Interviewer: The target is a bacterial Rha family transcriptional regulator, or possibly one domain of it: MATIADKVLHHLGGTSAVAAASETPVSTVHSWRKIGISSSRMNHLRLVAKEMGKPLPDDLGTLPDPPDEAPAPDAEAA

The starting antibody Fv, numbered sequentially along each chain, is: VH: QVQLVQSGAEVKKPGASVKVSCKASGYTFTRGLMHWVRQAPGQGLEYMGWIDPYNGYTNYAQKFQGRVTMTRDTSISTVYMEVRRLRSDDTAVYYCATGNDTISVWGQGTLVTVSS VL: DIVMTQSPSSLSASVGDRVTITCRASQNVYYLLHWYQHEPGKAPKLLIYAASNLAGGVTSRFSGSGSGTDFTLTISTLQPEDFATYYCLQYEYDPATFGGGTKVDIK

Here is the predicted structure of the unmutated complex.
């Protein structure tokens, strides 16, 4: 039901956490919910996820749908 | 703590432009999207769009496309929102607000009155 | 744009009442639905984020439920400070869009 981008962002702690950890503009990460994540970006995100201690599965479809557990609000952390 | 402080109230005539500022503090300015929302008298909240202060990219609601311009100055952690070709129905309180997955911290609002 | 249909548009209630407000999205917005409280003369305040999560500093009398297209805000025991206008916001699609609001007045 949720998009792959929604699942990946939720798994990694939300848009703020991903943007910070991947050194990617917030607007770029935000856009992934609409346009998807390119294979190049996914390769980078797998390394980032590993560094965060939250490795991504080979089959991203196995990630749970949000809101299985909601991420913390992002503005307070930014 | 996160705080957004907006410029003071404005009175404008139809056809003029207005530029409202929003100064951010308490977080890394370039890591949070800045949203603009307005409320006309007796009406609900109306979403206008966002700017990414890191790169200046914007996204505007269709109603405002072509009349609204959002810019930022990272050296003073400030976002600007300009509405051109003002009409009387642009009279509203304009809010800036920050957030990436939600919109959580809001400025105090800026009343813009457009009258003949 | 996603249309958020909020109901009721207004209601009158007494202190102690249980209040329920609904929002329906014109398309599936999954879980990215937020609730705000807005008092005249003040900035809006985030109450509930991502459908069901209580924002920091918000009393547990507020709760949210739903997913997809149908969402509910509940105030379990209405207090004097809760008389305000409440808005839902979908944030899944650009542009984000608010519901029309629900004004909660004292009976």

Designer: Every structure and binding outcome here is computed, and none is measured.

Interviewer: What does VH Asn100 to Lys do?

Designer: It is predicted to diminish binding sharply, leaving no reliable pose. In CDR-H3, Asn100 hydrogen-bonds to target Ser16 and Asp74 and rests against Thr15 and Val26. A long, charged lysine probably cannot replace that compact amide.

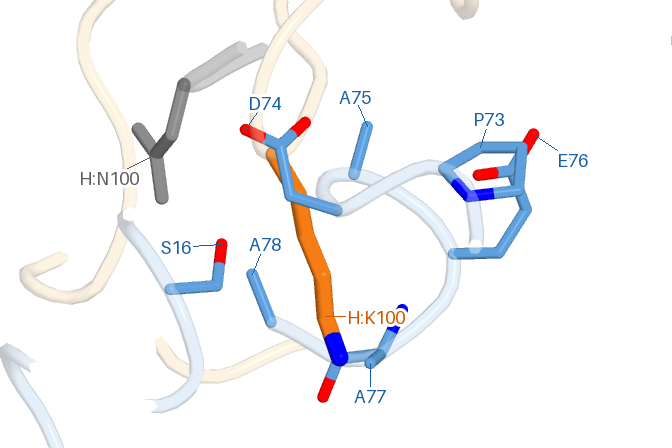
VH Asn100 to Lys overlaid on the baseline near target Ser16 and Asp74, with the old side chain gray, the new orange and the target blue. Only one of the repeated predictions is pictured each time, with dashes for its possible hydrogen bonds; the description keeps to bonds found in a majority of the models.

Interviewer: And VH Asn100 to Glu, with VL Glu92 to Asp and Asp94 to Phe?

Designer: A large predicted loss, with the placement uncertain. Glu100 could repel target Asp74, and Phe94 cannot keep aspartate's hydrogen bond to target His30. Either might contribute.

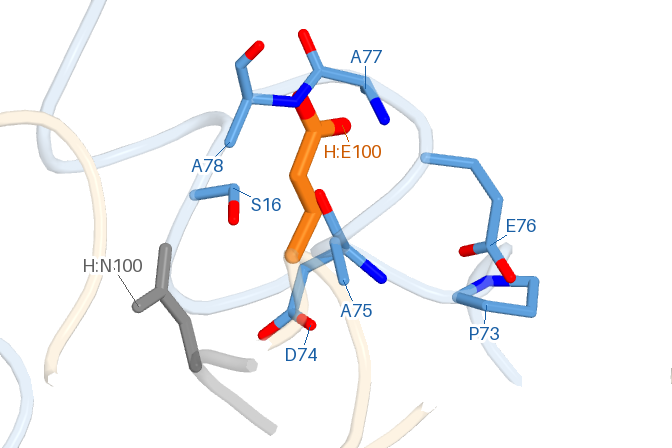
VH Asn100 to Glu overlaid near target Ser16 and Asp74.

Interviewer: How about VH Asp52 to Tyr and Gly99 to Tyr, plus VL Tyr30 to Phe?

Designer: The modelled interface deteriorates badly and cannot be placed reliably. In CDR-H2, Asp52 hydrogen-bonds to both the backbone and side chain of target Ser27. Rings there and at tiny Gly99 may crowd the site.

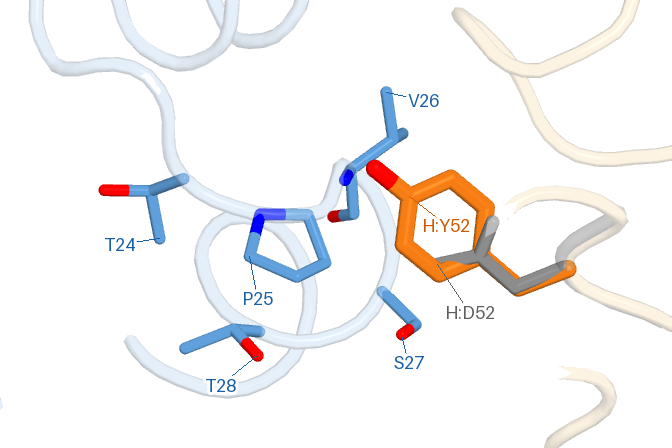
VH Asp52 to Tyr overlaid near target Val26 and Ser27.

Interviewer: VH Thr98 to Ser, with VL Tyr31 to Glu and Tyr49 to Lys?

Designer: This variant is predicted to bind far more weakly, with no dependable pose. The tyrosines lie against target Pro66 and Pro73, respectively. Aromatic rings stack well on proline, and charged chains are probably poor substitutes.

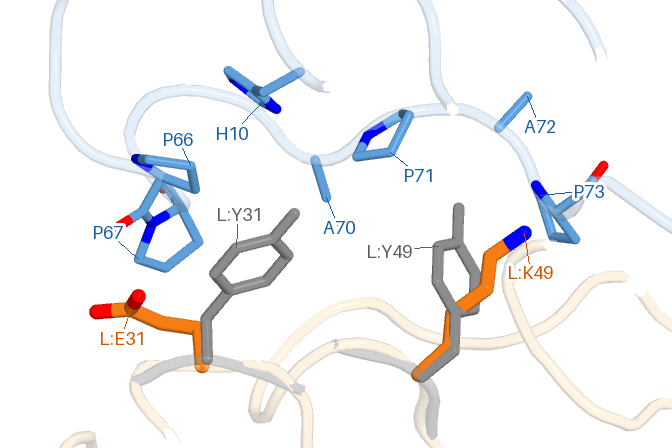
VL Tyr31 to Glu and Tyr49 to Lys overlaid near target Pro66 and Pro73.

Interviewer: What about VH Leu33 to Ile and Asp101 to Glu, with VL Tyr49 to Phe?

Designer: Together they are predicted to be very damaging, and the pose becomes uncertain. Asp101 hydrogen-bonds to target Thr15 and forms a salt bridge with Arg33. One extra carbon could misalign both, though the other mutations may share the blame.

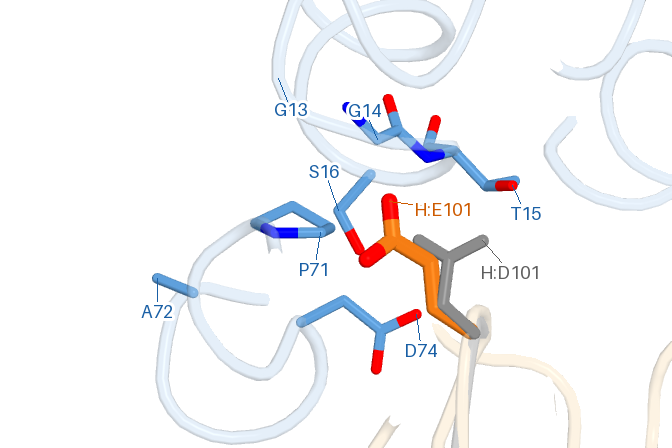
VH Asp101 to Glu overlaid near target Gly14 and Thr15.

Interviewer: VH Asp52 to Asn and Tyr57 to Phe, with VL Tyr93 to Leu?

Designer: Another large predicted loss, without a trustworthy structure. Neither tyrosine has much target contact, so suspicion falls on Asn52, which swaps an oxygen that could accept a hydrogen bond from target Ser27 for a donor.

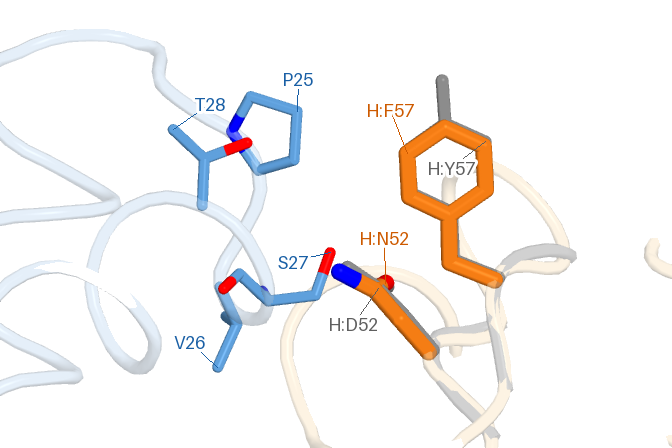
VH Asp52 to Asn and Tyr57 to Phe overlaid near target Ser27.

Interviewer: VH Tyr54 to Trp and Ser104 to Leu, with VL Tyr91 to Asp?

Designer: They are predicted to diminish binding greatly. Trp54 still meets target Pro25, while Leu104 makes no lasting contact. Asp91 gives up packing on target His30 for a salt bridge with Arg33, and the antibody shifts. A new charge pair does not guarantee a better interface.

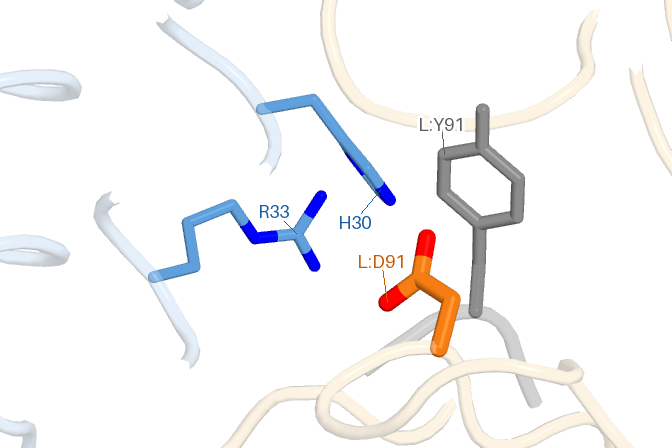
VL Tyr91 to Asp with target His30 and Arg33.

Interviewer: VL Asn53 to Phe alone?

Designer: It is predicted to be tolerated. In CDR-L2, Asn53 only grazes target Ala70. Phe53 reaches target Pro67, and VL Tyr49 picks up Pro71, but the added packing brings no clear benefit. The starting design remains the baseline.

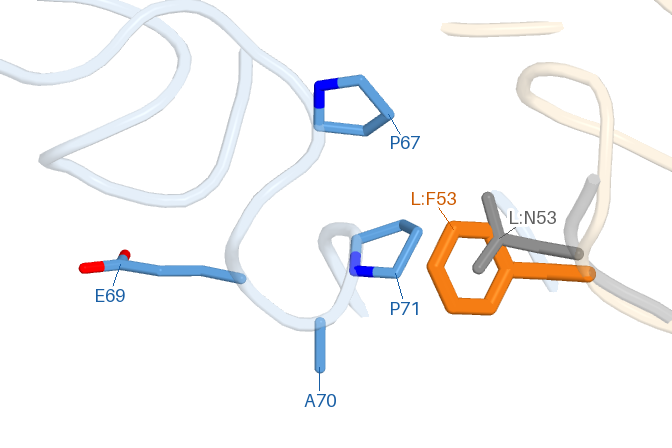
VL Asn53 to Phe with target Pro67, Ala70 and Pro71.

Interviewer: VH Leu33 to Tyr and Tyr57 to Phe, with VL Leu32 to Gly?

Designer: Predicted binding is much weaker, and no convincing pose emerges. VH Leu33 fits against target Val26 and Ser27, where tyrosine may be too large. Glycine also removes the VL side chain that supports target Arg33.

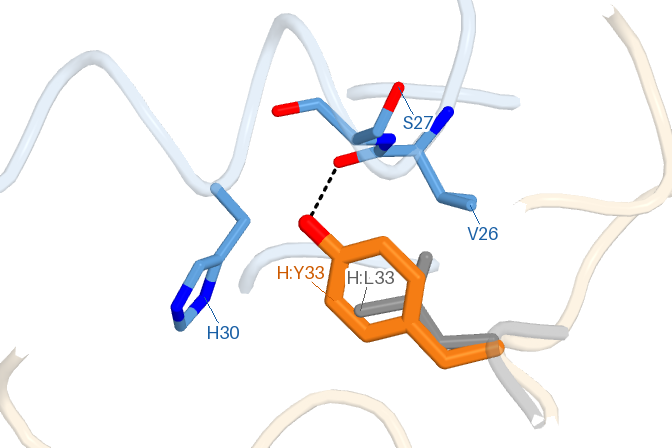
VH Leu33 to Tyr with target Val26, Ser27 and His30.

Interviewer: VH Arg31 to Phe, Leu33 to Ile and Asp101 to Pro?

Designer: The modelled interface deteriorates severely, beyond reliable placement. Phenylalanine cannot reproduce Arg31's hydrogen bonds to the backbone of target Ala19 and Thr24. Proline lacks Asp101's charge and may distort CDR-H3.

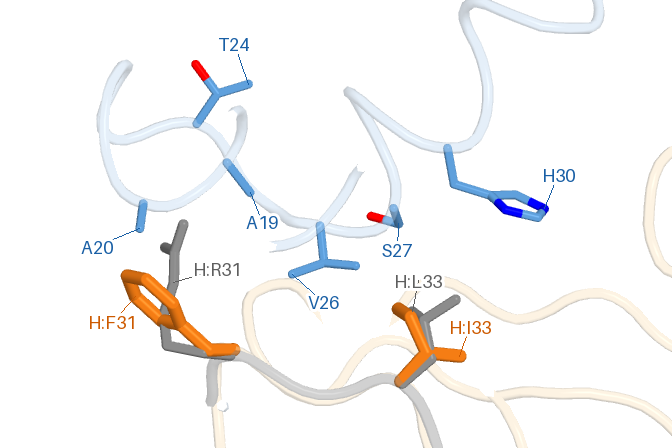
VH Arg31 to Phe and Leu33 to Ile overlaid near target Ala19, Thr24 and Val26.

Interviewer: VH Arg31 to Ser, Tyr54 to Arg and Asn100 to Ser?

Designer: A heavy predicted loss, with the pose unresolved. The serines may be too short to reach their predecessors' partners, and Arg54 removes the ring against target Pro25.

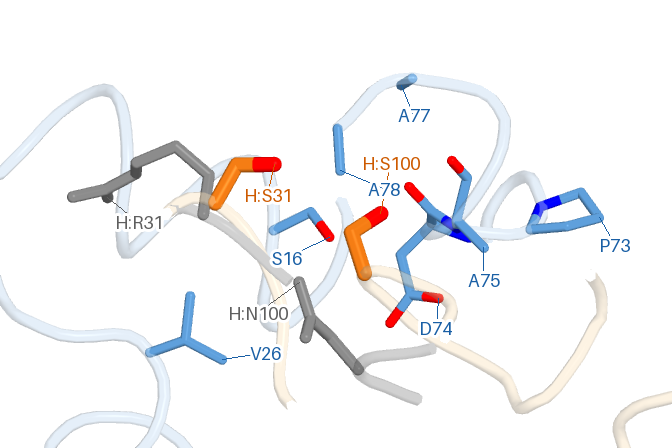
VH Asn100 to Ser and Arg31 to Ser overlaid near target Ser16, Val26 and Asp74.

Interviewer: VH Leu33 to Gln and Asp52 to Phe, with VL Asn53 to Met?

Designer: These are predicted to be highly damaging, leaving no credible pose. Plausibly the chemistry is reversed: polar glutamine faces hydrophobic target Val26, while nonpolar phenylalanine faces the Ser27 hydroxyl.

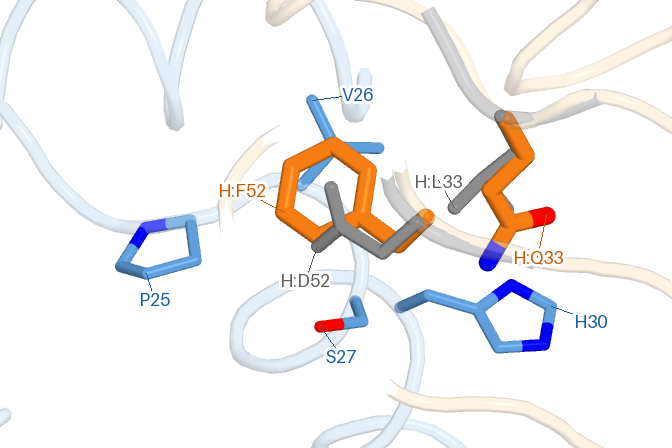
VH Asp52 to Phe and Leu33 to Gln overlaid near target Val26 and Ser27.

Interviewer: VH Ser104 to Leu, with VL Tyr30 to Ala and Asn53 to Asp?

Designer: This variant is predicted to bind more tightly and becomes the baseline. Ala30 sheds most of tyrosine's packing on target Met1 and Ala2, while neighboring VL Tyr31 gains target Asp6. Asp53 hydrogen-bonds to the backbone of target Glu69, despite the acidic surroundings. Leu104 has no persistent partner. The VL mutations look the likelier contributors, but neither is isolated.

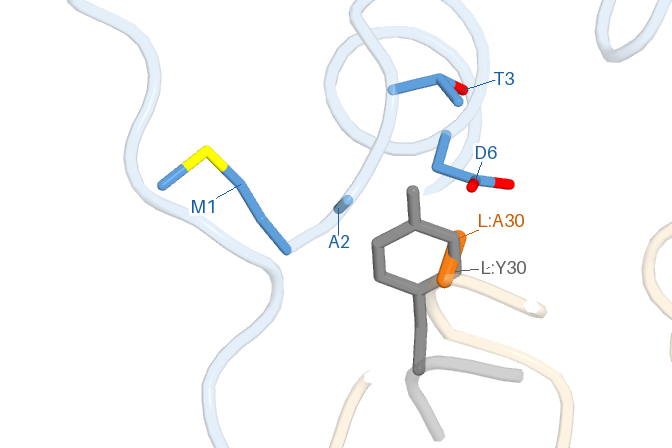
VL Tyr30 to Ala with target Met1, Ala2, Thr3 and Asp6.

Interviewer: And reverting VH Leu104 to Ser?

Designer: That is predicted to boost binding, so it carries forward with both VL mutations. Where leucine found no partner, serine hydrogen-bonds to target Asp74 and the Pro73 backbone. VH Asn100 also gains a bond to the target Gly13 backbone, though it loses packing on Thr15 and Val26. A small hydroxyl seems to suit this polar spot.

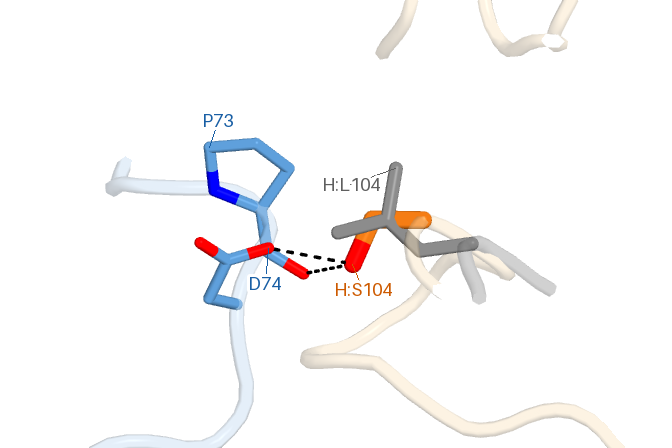
VH Leu104 to Ser with target Pro73 and Asp74.

Interviewer: VH Tyr27 to Trp and Thr30 to Ala, with VL Tyr31 to Phe?

Designer: Predicted binding is essentially unchanged, and the baseline stays. Phe31 loses a hydrogen bond to the target Asp6 backbone but keeps its packing on Ala2, Asp6, His10 and Pro67, suggesting the ring matters most. Both new VH residues only brush the target, and VH Asn55 gains a bond to target Ser27.

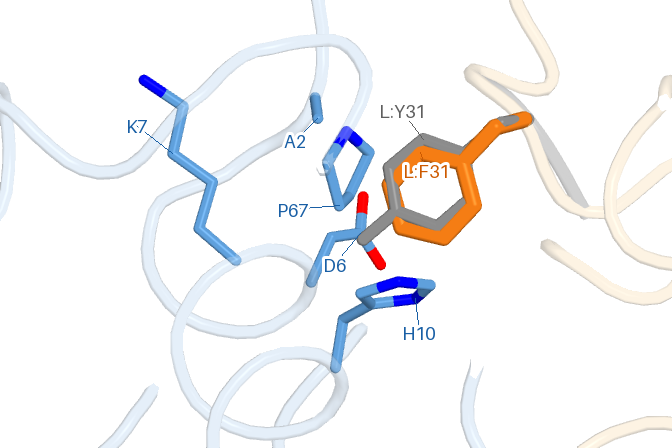
VL Tyr31 to Phe with target Ala2, Asp6, His10 and Pro67.

Interviewer: VL Asn28 to Arg?

Designer: It is predicted to diminish binding substantially. In CDR-L1, Asn28 hydrogen-bonds to the backbone of target Met1, which arginine hardly reaches. The antibody shifts, and VH Leu33 and Trp50 lose target His30. This peripheral bond may help position the whole interface.

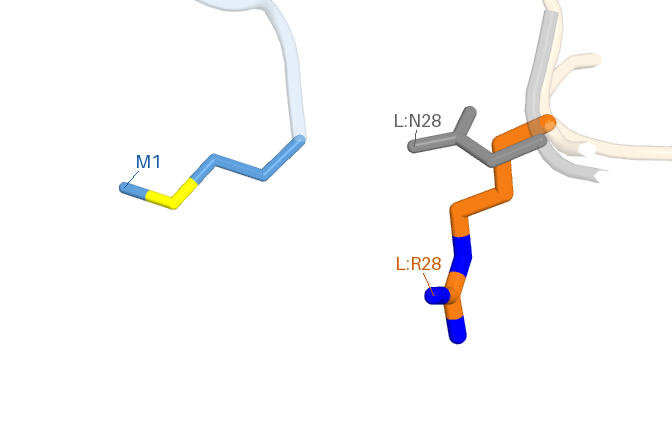
VL Asn28 to Arg with target Met1.

Interviewer: What does VH Asn100 to Lys do on this baseline?

Designer: Again, a large predicted loss. Asn100 here bonds to the backbones of target Gly13, Thr15, Ser16, Ala72 and Pro73, and to the Ser16 side chain. Lysine merely rests on Ser16 and Pro71. The amide, both donor and acceptor, apparently ties two target segments together.

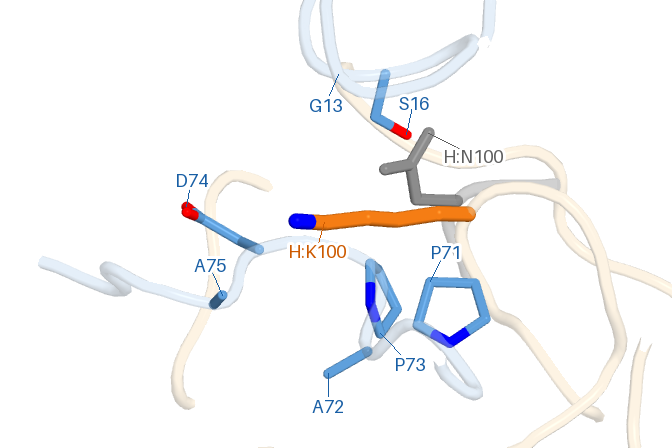
VH Asn100 to Lys with target Gly13, Ser16, Pro71 and Pro73.

Interviewer: Which design comes out best?

Designer: The one with just VL Tyr30 to Ala and Asn53 to Asp, predicted to bind far more tightly than the start: VH: QVQLVQSGAEVKKPGASVKVSCKASGYTFTRGLMHWVRQAPGQGLEYMGWIDPYNGYTNYAQKFQGRVTMTRDTSISTVYMEVRRLRSDDTAVYYCATGNDTISVWGQGTLVTVSS VL: DIVMTQSPSSLSASVGDRVTITCRASQNVAYLLHWYQHEPGKAPKLLIYAASDLAGGVTSRFSGSGSGTDFTLTISTLQPEDFATYYCLQYEYDPATFGGGTKVDIK

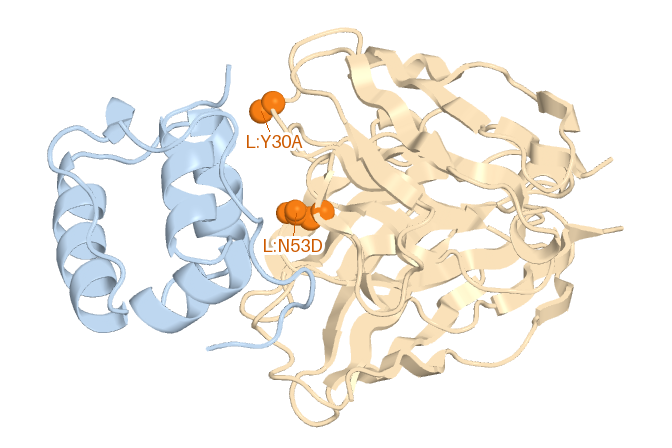
The final complex, with the target pale blue, the binder pale orange and side chains differing from the start as orange spheres.

Interviewer: So what does this target want from a binder?

Designer: The predictions favor short polar side chains in CDR-H3: VH Asn100 between target Ser16 and Pro73, Asp101 at Thr15 and Arg33, and Ser104 at Asp74. Around target Val26, Ser27 and His30, they favor keeping VH Asp52 for hydrogen bonds and Leu33 and Trp50 for packing. In VL, they favor Asn28 at the target's N-terminus, an aromatic ring at 31, and small Ala30 together with Asp53, which ends up bonding to the target Ala70 backbone.

They argue against lysine at VH 100, leucine at VH 104 and arginine at VL 28. Replacing VH Leu33, Asp52 or Asp101 also looks risky, even conservatively, although that evidence comes only from combined mutations.